# Design review of a nanobody against a glucose-subfamily PTS IIA component

The target was the IIA component of a glucose-subfamily phosphotransferase system (PTS) from Erysipelotrichaceae.

Target sequence: MKLMFKNLFKPKPVDFAAPFKGRIMTLDEVPDPVFSSKSMGDGFALEMLEGKVLSPVSGKIVAVFPTGHAIGIKADDRNEYLIHLGLDTVNFKGEGFAVHVVLDQRVNPGDPLVDVDLEFFKKHKVSMVCPILVVNANSRKIRLLKEGVVQSQEKDFLAITA

Starting nanobody: EVQLVESGGRLVRTGGSLRLSCAASGFTPGIGVMGWFRQAPGKEREVVAAIFWKFSLTWHADFVKGRFTISRDNAKNTVYLQMNSLKPEDTAVYYCAASTSDEITTSVEKYDYWGQGTQVTVSS

Backbone model:
């Protein structure tokens, strides 16, 4: 009965495919108050397990940071995502990132965004916890429908509810 | 060379409002973030709010959420801090700062350019 009620009350997932294989974390668990405060938006994080970063949505690239450490995407459903690759990775001035997209480019789920050299960041003892913000969440809440590891392009683990 | 000049600090009553301005001039290519900091007597300088120079994305410290709002006017190279519902504990010198990094940070040492400060005093 508990499992049946749990399934009946699950919120509808957004159309969002995991951009890489990673371990799900809440924003509260991110050891960086800029992200964990949710001041820039609600969201979650993925601890990166594989360095091929693929588009999670159909939409348009709206930000490409010069160092390649963050990509902004406006999805066709109007959610705006900021994918931030690792913590303090801006300090490496683009080393470790190979960016495959440009501003205003159309993307679909599975399109390559960034190749991340995980061994490079591992050698430098850099955290590859990647905050993923819904920068226009406003009063909506982020709900994670799964714990643990998601595979690249895995769907139905994220909901954004009123 | 980047120069930052704050203005708008003054004496206001508890519950009052105030808008600070920070005009940026000089050579500004590569500024990625601007922010407001404050320093009360005997205390360390602390971040109040920050804004990406190239995006609409902002960050505010928890102690000012809902009361203060950072914004900018690209045409004027100016960043603002709208301060509402002011409290005596908001009394401080307020500093504008800019960073060449494309990442918002709470760390004072990551900001490359600083203004001279503007005094805000909130009376009981």
């Amino acid at each position: 009965m508990k499992l049946m009620f749990k399934n009946l009350f699950k919120p509808k997932p957004v159309d969002f495919a995991a951009p890489f294989k990673g371990r799900i974390m809440t924003l509260d668990e991110v050891p960086d108050p800029v992200f964990s405060s949710k001041s820039m938006g609600d969201g979650f994080a993925l601890e990166m397990l594989e360095g091929k970063v693929l588009s999670p949505v159909s939409g348009k690239i709206v930000a490409v940071f010069p160092t390649g450490h963050a990509i902004g995407i406006k999805a066709d459903d109007r959610n705006e995502y900021l994918i931030h690759l690792g913590l303090d990775t801006v300090n490496f001035k683009g080393e470790g990132f190979a960016v495959h997209v440009v501003l205003d480019q159309r993307v679909n789920p599975g399109d390559p965004l960034v190749d991340v050299d995980l061994e490079f960041f591992k050698k430098h003892k850099v955290s590859m916890v990647c905050p993923i913000l819904v920068v226009n969440a406003n009063s909506r809440k982020i709900r994670l429908l799964k714990e643990g590891v998601v595979q690249s392009q895995e769907k139905d683990f994220l909901a954004i509810t009123a | 060379e980047v120069q930052l000049v704050e203005s708008g600090g003054r004496l206001v009553r508890t519950g009052g409002s105030l808008r600070l301005s920070c005009a940026a001039s000089g050579f500004t290519p590569g500024i990625g973030v601007m922010g407001w900091f404050r320093q009360a007597p005997g205390k360390e300088r602390e971040v109040v709010a920050a804004i990406f120079w190239k995006f609409s994305l902002t960050w505010h410290a928890d102690f000012v959420k809902g009361r203060f709002t950072i914004s900018r006017d690209n045409a004027k190279n100016t960043v603002y801090l709208q301060m509402n519902s002011l409290k005596p504990e908001d009394t401080a010198v307020y500093y504008c700062a800019a960073s060449t990094s494309d990442e918002i940070t709470t760390s004072v040492e990551k900001y490359d350019y600083w203004g001279q400060g503007t005094q805000v005093t909130v009376s009981s």

The site combined a hydrophobic surface, including target Val34, Met40, Ala63 and Phe65, with polar groups from Ser37, Ser39, His69 and His84. The nanobody met it mainly through its CDR2 and CDR3 loops.

All structures and binding changes came from computational prediction, not measurement. Numbering is sequential along each chain, without an antibody scheme. Every mutation was in the binder, and each mutant was compared with the parent sequence, the best design up to that point.

## 1. Positions 57, 58, 104 and 106

The combination of p.Leu57Val, p.Thr58Asp, p.Ile104Arg and p.Thr106Leu sharply decreased predicted affinity. In the parent sequence, Leu57 lay against target Met40 and Val135, and Ile104 against target Val34, while both threonines were peripheral. The mutant could not be placed reliably. Shortening one hydrophobic side chain and charging another may have hurt, but neither was tested alone.

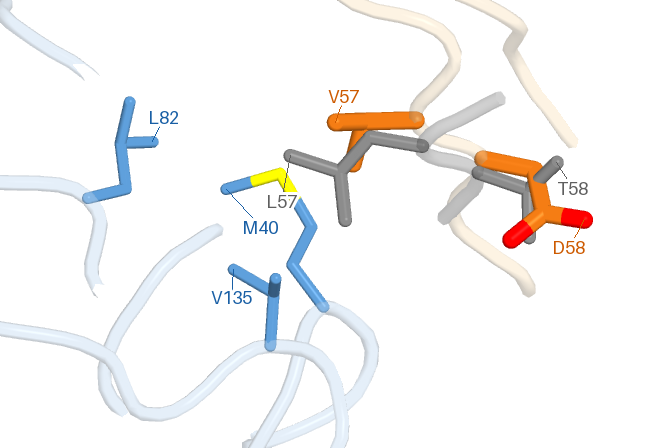
Mutations p.Leu57Val and p.Thr58Asp are overlaid on the parent pose near target Met40, Leu82 and Val135, with old side chains gray, new ones orange and target residues blue. Throughout, dashed lines are the polar contacts of just the one model drawn; the text follows the consensus of the predictions, so the two can differ.

## 2. Positions 55, 58, 102 and 105

A mutant carrying p.Phe55Pro, p.Thr58Val, p.Asp102Gly and p.Thr105Ser came out far behind in the prediction. Binder Phe55 had covered target Ala63 and Phe65, and Asp102 had rested against target Phe65 and Pro66. No dependable complex emerged. Proline restricts a backbone and glycine loosens it, so altered loop shapes may have compounded the loss of these side chains.

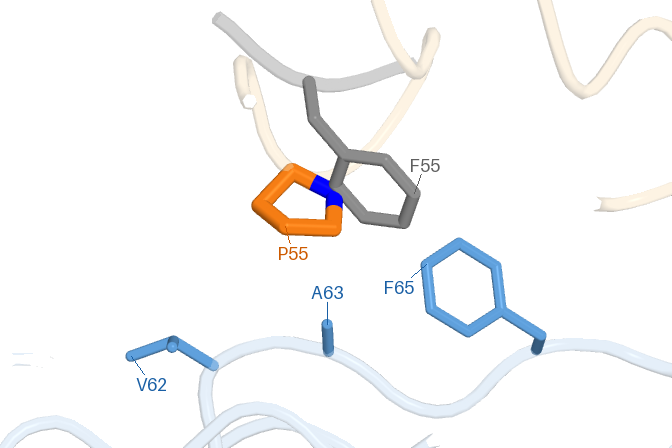
Mutation p.Phe55Pro is shown with target Val62, Ala63 and Phe65.

## 3. Positions 59, 101, 102 and 103

Together, p.Trp59Gln, p.Ser101Ala, p.Asp102Val and p.Glu103Thr were computed to be highly unfavorable. Binder Trp59 had spanned target Val34, Ser39 and Met40 and hydrogen-bonded to Ser37, while Glu103 had bonded to target His69 and His84. The new binding mode was uncertain. Losing the broad indole ring and the carboxylate plausibly undermined both loops' contacts.

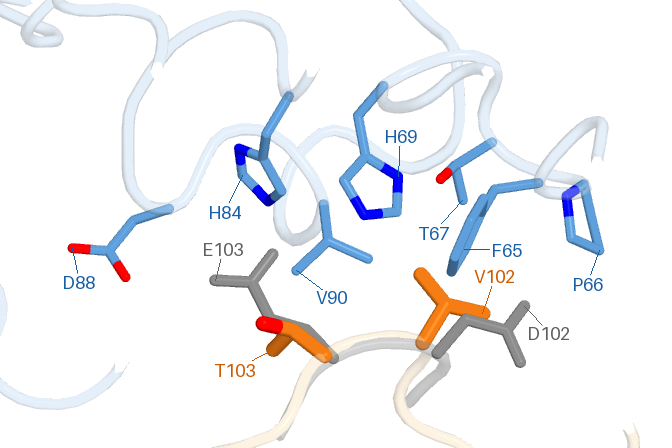
Mutations p.Asp102Val and p.Glu103Thr are overlaid on the parent pose near target Phe65, Pro66, His69 and His84.

## 4. Position 103

Predicted affinity increased with p.Glu103Asp in CDR3. Aspartate, one methylene shorter, kept the hydrogen bonds to target His69 and His84 and the contact with Val90, and also settled against His84. The shorter, less flexible side chain may have presented the same charge more snugly. This mutant became the parent sequence.

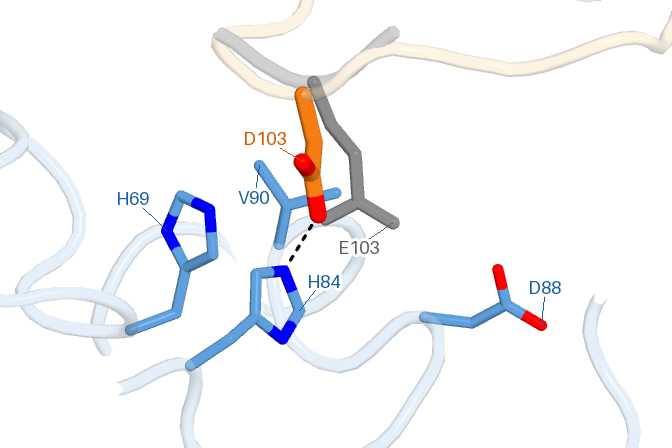
Mutation p.Glu103Asp is shown with target His69, His84, Asp88 and Val90.

## 5. Positions 55, 58, 103 and 106

With p.Phe55Tyr, p.Thr58Ser, p.Asp103Gln and p.Thr106Ile, the nanobody was predicted to bind much more weakly. Its placement was too uncertain to reveal new contacts. Glutamine put a neutral amide where a carboxylate had engaged the target histidines, a possible cause that could not be separated from the other mutations.

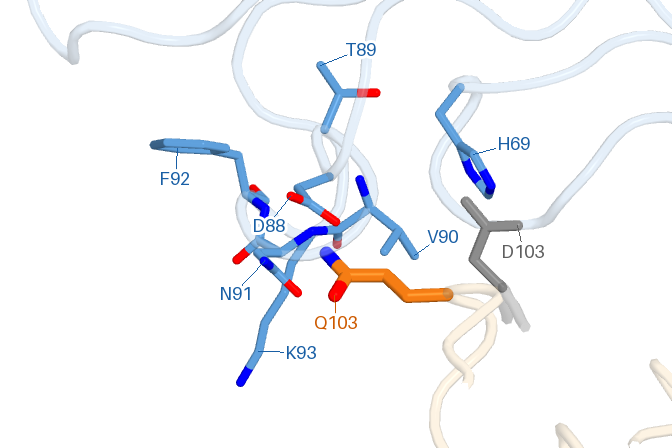
Mutation p.Asp103Gln is overlaid on the parent pose near target His69, Asp88, Val90 and Asn91.

## 6. Position 58

The CDR2 mutation p.Thr58Ala came out ahead in the prediction. Threonine and alanine both merely grazed target Ser39 and Met40, so these contacts did not explain the gain. A small side chain might have helped the flanking binder residues, Leu57 and Trp59, sit well. Ala58 was carried forward.

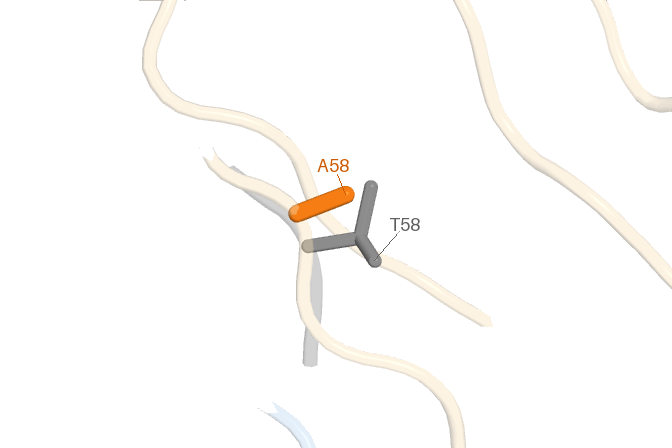
Mutation p.Thr58Ala is shown with no target residue close enough to draw.

## 7. Position 58

At the same position, p.Ala58Val greatly decreased predicted affinity. Alanine had only brushed target Ser39 and Met40, yet valine left no trustworthy complex. Its branched side chain may have disturbed the local structure. Size alone was an incomplete explanation, since the similarly shaped but polar threonine had been tolerated.

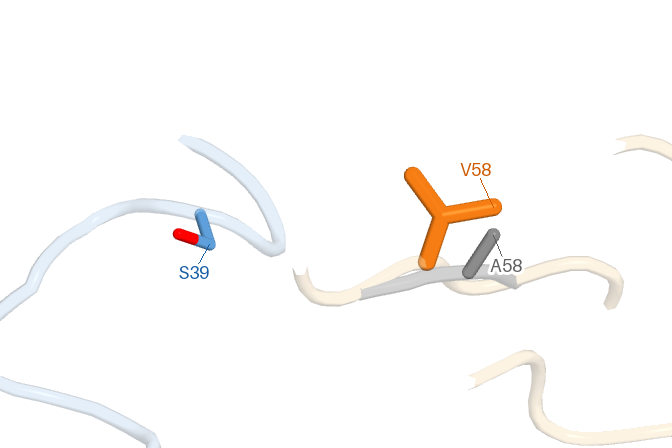
Mutation p.Ala58Val is shown with target Ser39.

## 8. Position 55

The mutation p.Phe55Asn was computed to be strongly unfavorable. The CDR2 phenyl ring had lain across target Ala63 and Phe65, whereas the mutant had no well-defined position on the target. A small polar amide probably could not replace the ring on this nonpolar patch.

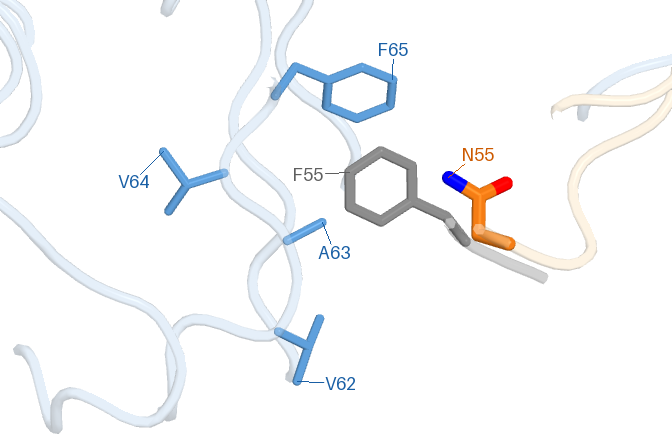
Mutation p.Phe55Asn is shown with target Val62, Ala63, Val64 and Phe65.

## 9. Position 54

The neighboring mutation p.Lys54Asn fell far behind in the prediction. Lys54 had made only glancing contact with target Pro66, too little to explain why the mutant could not be placed reliably. An effect on CDR2 shape or charge was possible.

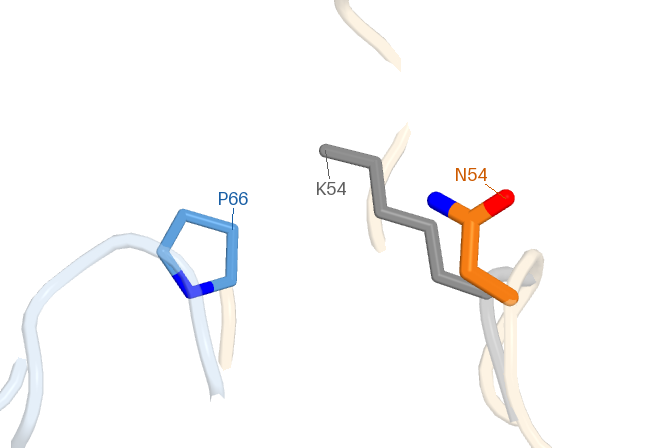
Mutation p.Lys54Asn is overlaid on the parent pose near target Pro66.

## 10. Positions 57, 101, 102 and 103

Predicted affinity dropped steeply with p.Leu57Tyr, p.Ser101Asp, p.Asp102Glu and p.Asp103Gly. New contacts could not be assigned. Glycine removed the carboxylate that had bonded to target His69 and His84, and acids at binder positions 101 and 102 did not rescue the mutant. Tyrosine may also have crowded target Met40 and Val135, where leucine had fitted.

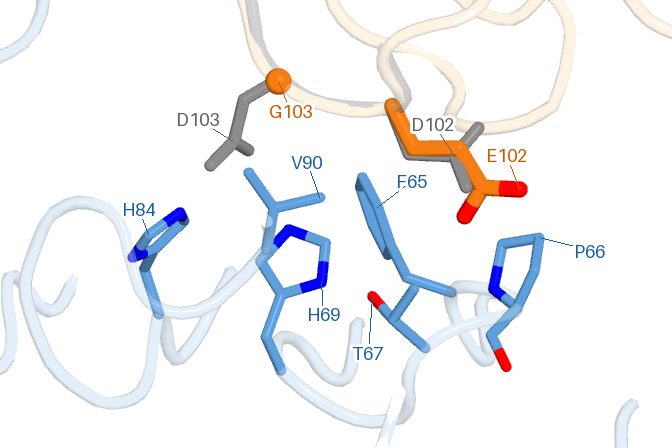
Mutations p.Asp102Glu and p.Asp103Gly are overlaid on the parent pose near target Phe65, Pro66, His69 and His84.

## 11. Position 102

The p.Asp102Arg mutant was predicted to bind far more weakly. Asp102 in CDR3 had leaned on target Pro66, and no reliable arrangement was found with arginine. Either its bulk or the reversal of charge beside binder Asp103 could have been responsible.

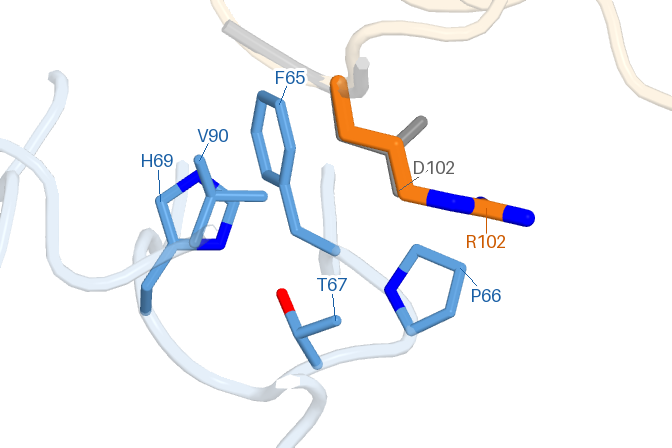
Mutation p.Asp102Arg is shown with target Phe65, Pro66, Thr67 and His69.

## 12. Position 55

On its own, p.Phe55Tyr was computed to be favorable. Tyrosine preserved the ring contacts with target Ala63 and Phe65, reached Leu82 and added a hydrogen bond to Glu80. These gains apparently outweighed the loss of packing between binder Asp103 and target His69. Tyr55 joined the parent sequence, and its benefit suggested that the accompanying mutations had sunk mutant 5.

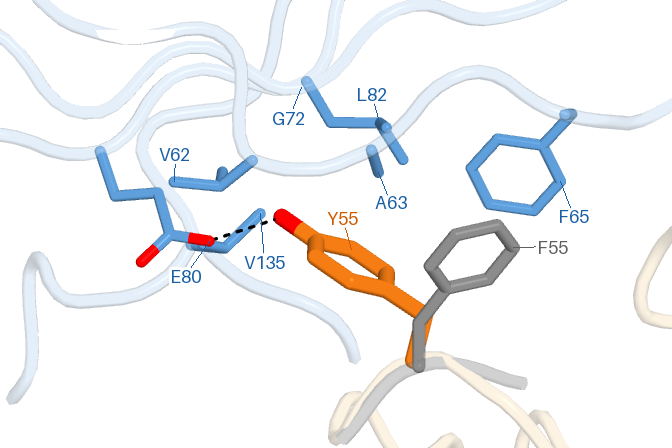
Mutation p.Phe55Tyr is shown with target Ala63, Phe65, Glu80 and Leu82.

## 13. Positions 101, 103, 104 and 106

The CDR3 set p.Ser101Asp, p.Asp103Asn, p.Ile104Leu and p.Thr106Asn came out far behind in the prediction, with no credible binding geometry. Asparagine kept the size of Asp103 but lacked its charge beside the target histidines, and leucine reshaped the side chain that had met target Val34. Either could have mattered, as could the two peripheral mutations.

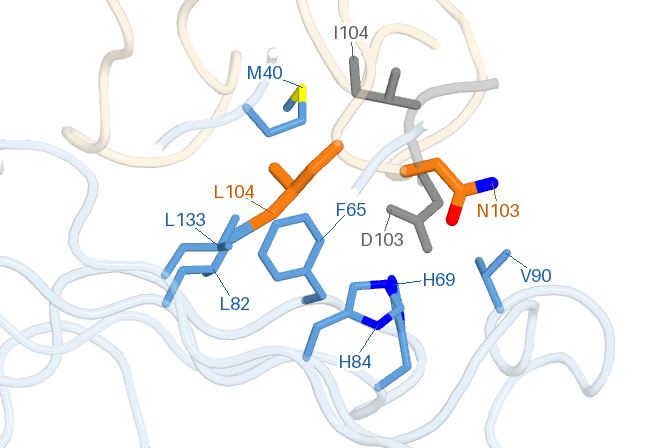
Mutations p.Ile104Leu and p.Asp103Asn are shown with target Met40, Phe65, His69, His84 and Val90.

## 14. Position 28

In CDR1, p.Thr28Ile caused a large decrease in predicted affinity. Thr28 had made no consistent contact with the target, and the mutant's placement was unresolved, so the contacts offered no explanation.

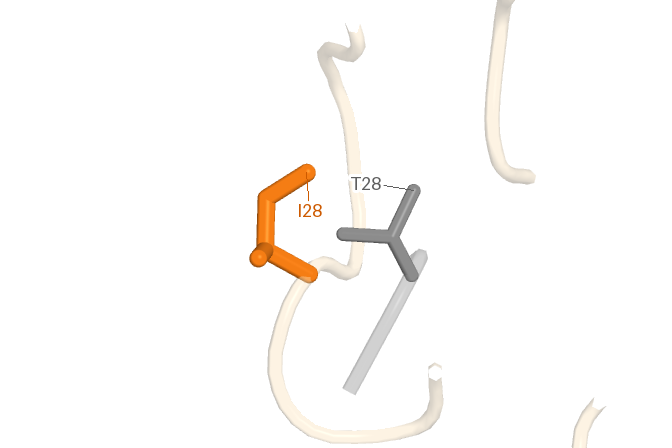
Mutation p.Thr28Ile is shown with no target residue near enough to draw.

## 15. Positions 34, 100, 105 and 109

A mutant combining p.Met34Val in CDR1 with p.Thr100Arg, p.Thr105Ser and p.Glu109Lys in CDR3 was predicted to bind more tightly. None of these positions consistently touched the target before or after, but binder Asp103 regained its packing against target His69. An indirect adjustment of CDR3 was plausible, though no single mutation could be credited. All four were retained.

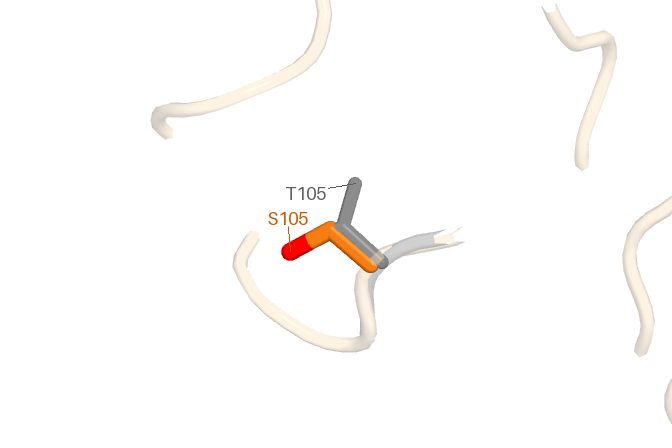
Mutation p.Thr105Ser is shown with no target residue within drawing range.

## The best design and what the predictions favored

Mutant 15 was the best overall and came out far ahead of the starting nanobody in the prediction. It carried p.Met34Val, p.Phe55Tyr, p.Thr58Ala, p.Thr100Arg, p.Glu103Asp, p.Thr105Ser and p.Glu109Lys, and its interface was modelled with confidence.

Final sequence: EVQLVESGGRLVRTGGSLRLSCAASGFTPGIGVVGWFRQAPGKEREVVAAIFWKYSLAWHADFVKGRFTISRDNAKNTVYLQMNSLKPEDTAVYYCAASRSDDISTSVKKYDYWGQGTQVTVSS

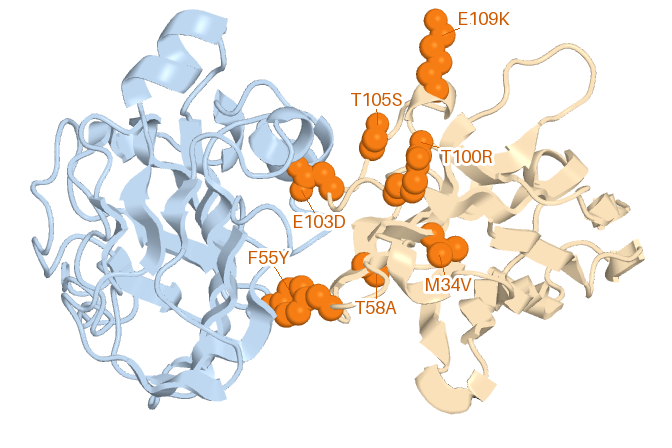
The final complex is shown with the target pale blue, the binder pale orange and side chains that differ from the start as orange spheres.

In CDR2, the predictions favored a hydrophobic face with polar groups at its edge. Tyrosine did best at position 55, covering target Ala63, Phe65 and Leu82 while bonding to Glu80. Binder Phe52, Leu57 and Trp59 surrounded target Met40, although none was mutated alone. Trp59 also hydrogen-bonded to target Ser37 and the Val34 backbone, and framework His60 made a backbone hydrogen bond with target Ser39.

In CDR3, they favored a short carboxylate at position 103 facing target His69 and His84, flanked by Asp102 against target Pro66 and hydrophobic Ile104 against target Val34. Every mutant lacking an acid at 103 fell far behind, though each carried other mutations too.

The predictions argued against a small polar residue at binder position 55, arginine at 102 and valine at 58, where alanine was preferred. They also disfavored asparagine at 54 and isoleucine at 28, so having little contact with the target did not make a position safe to change.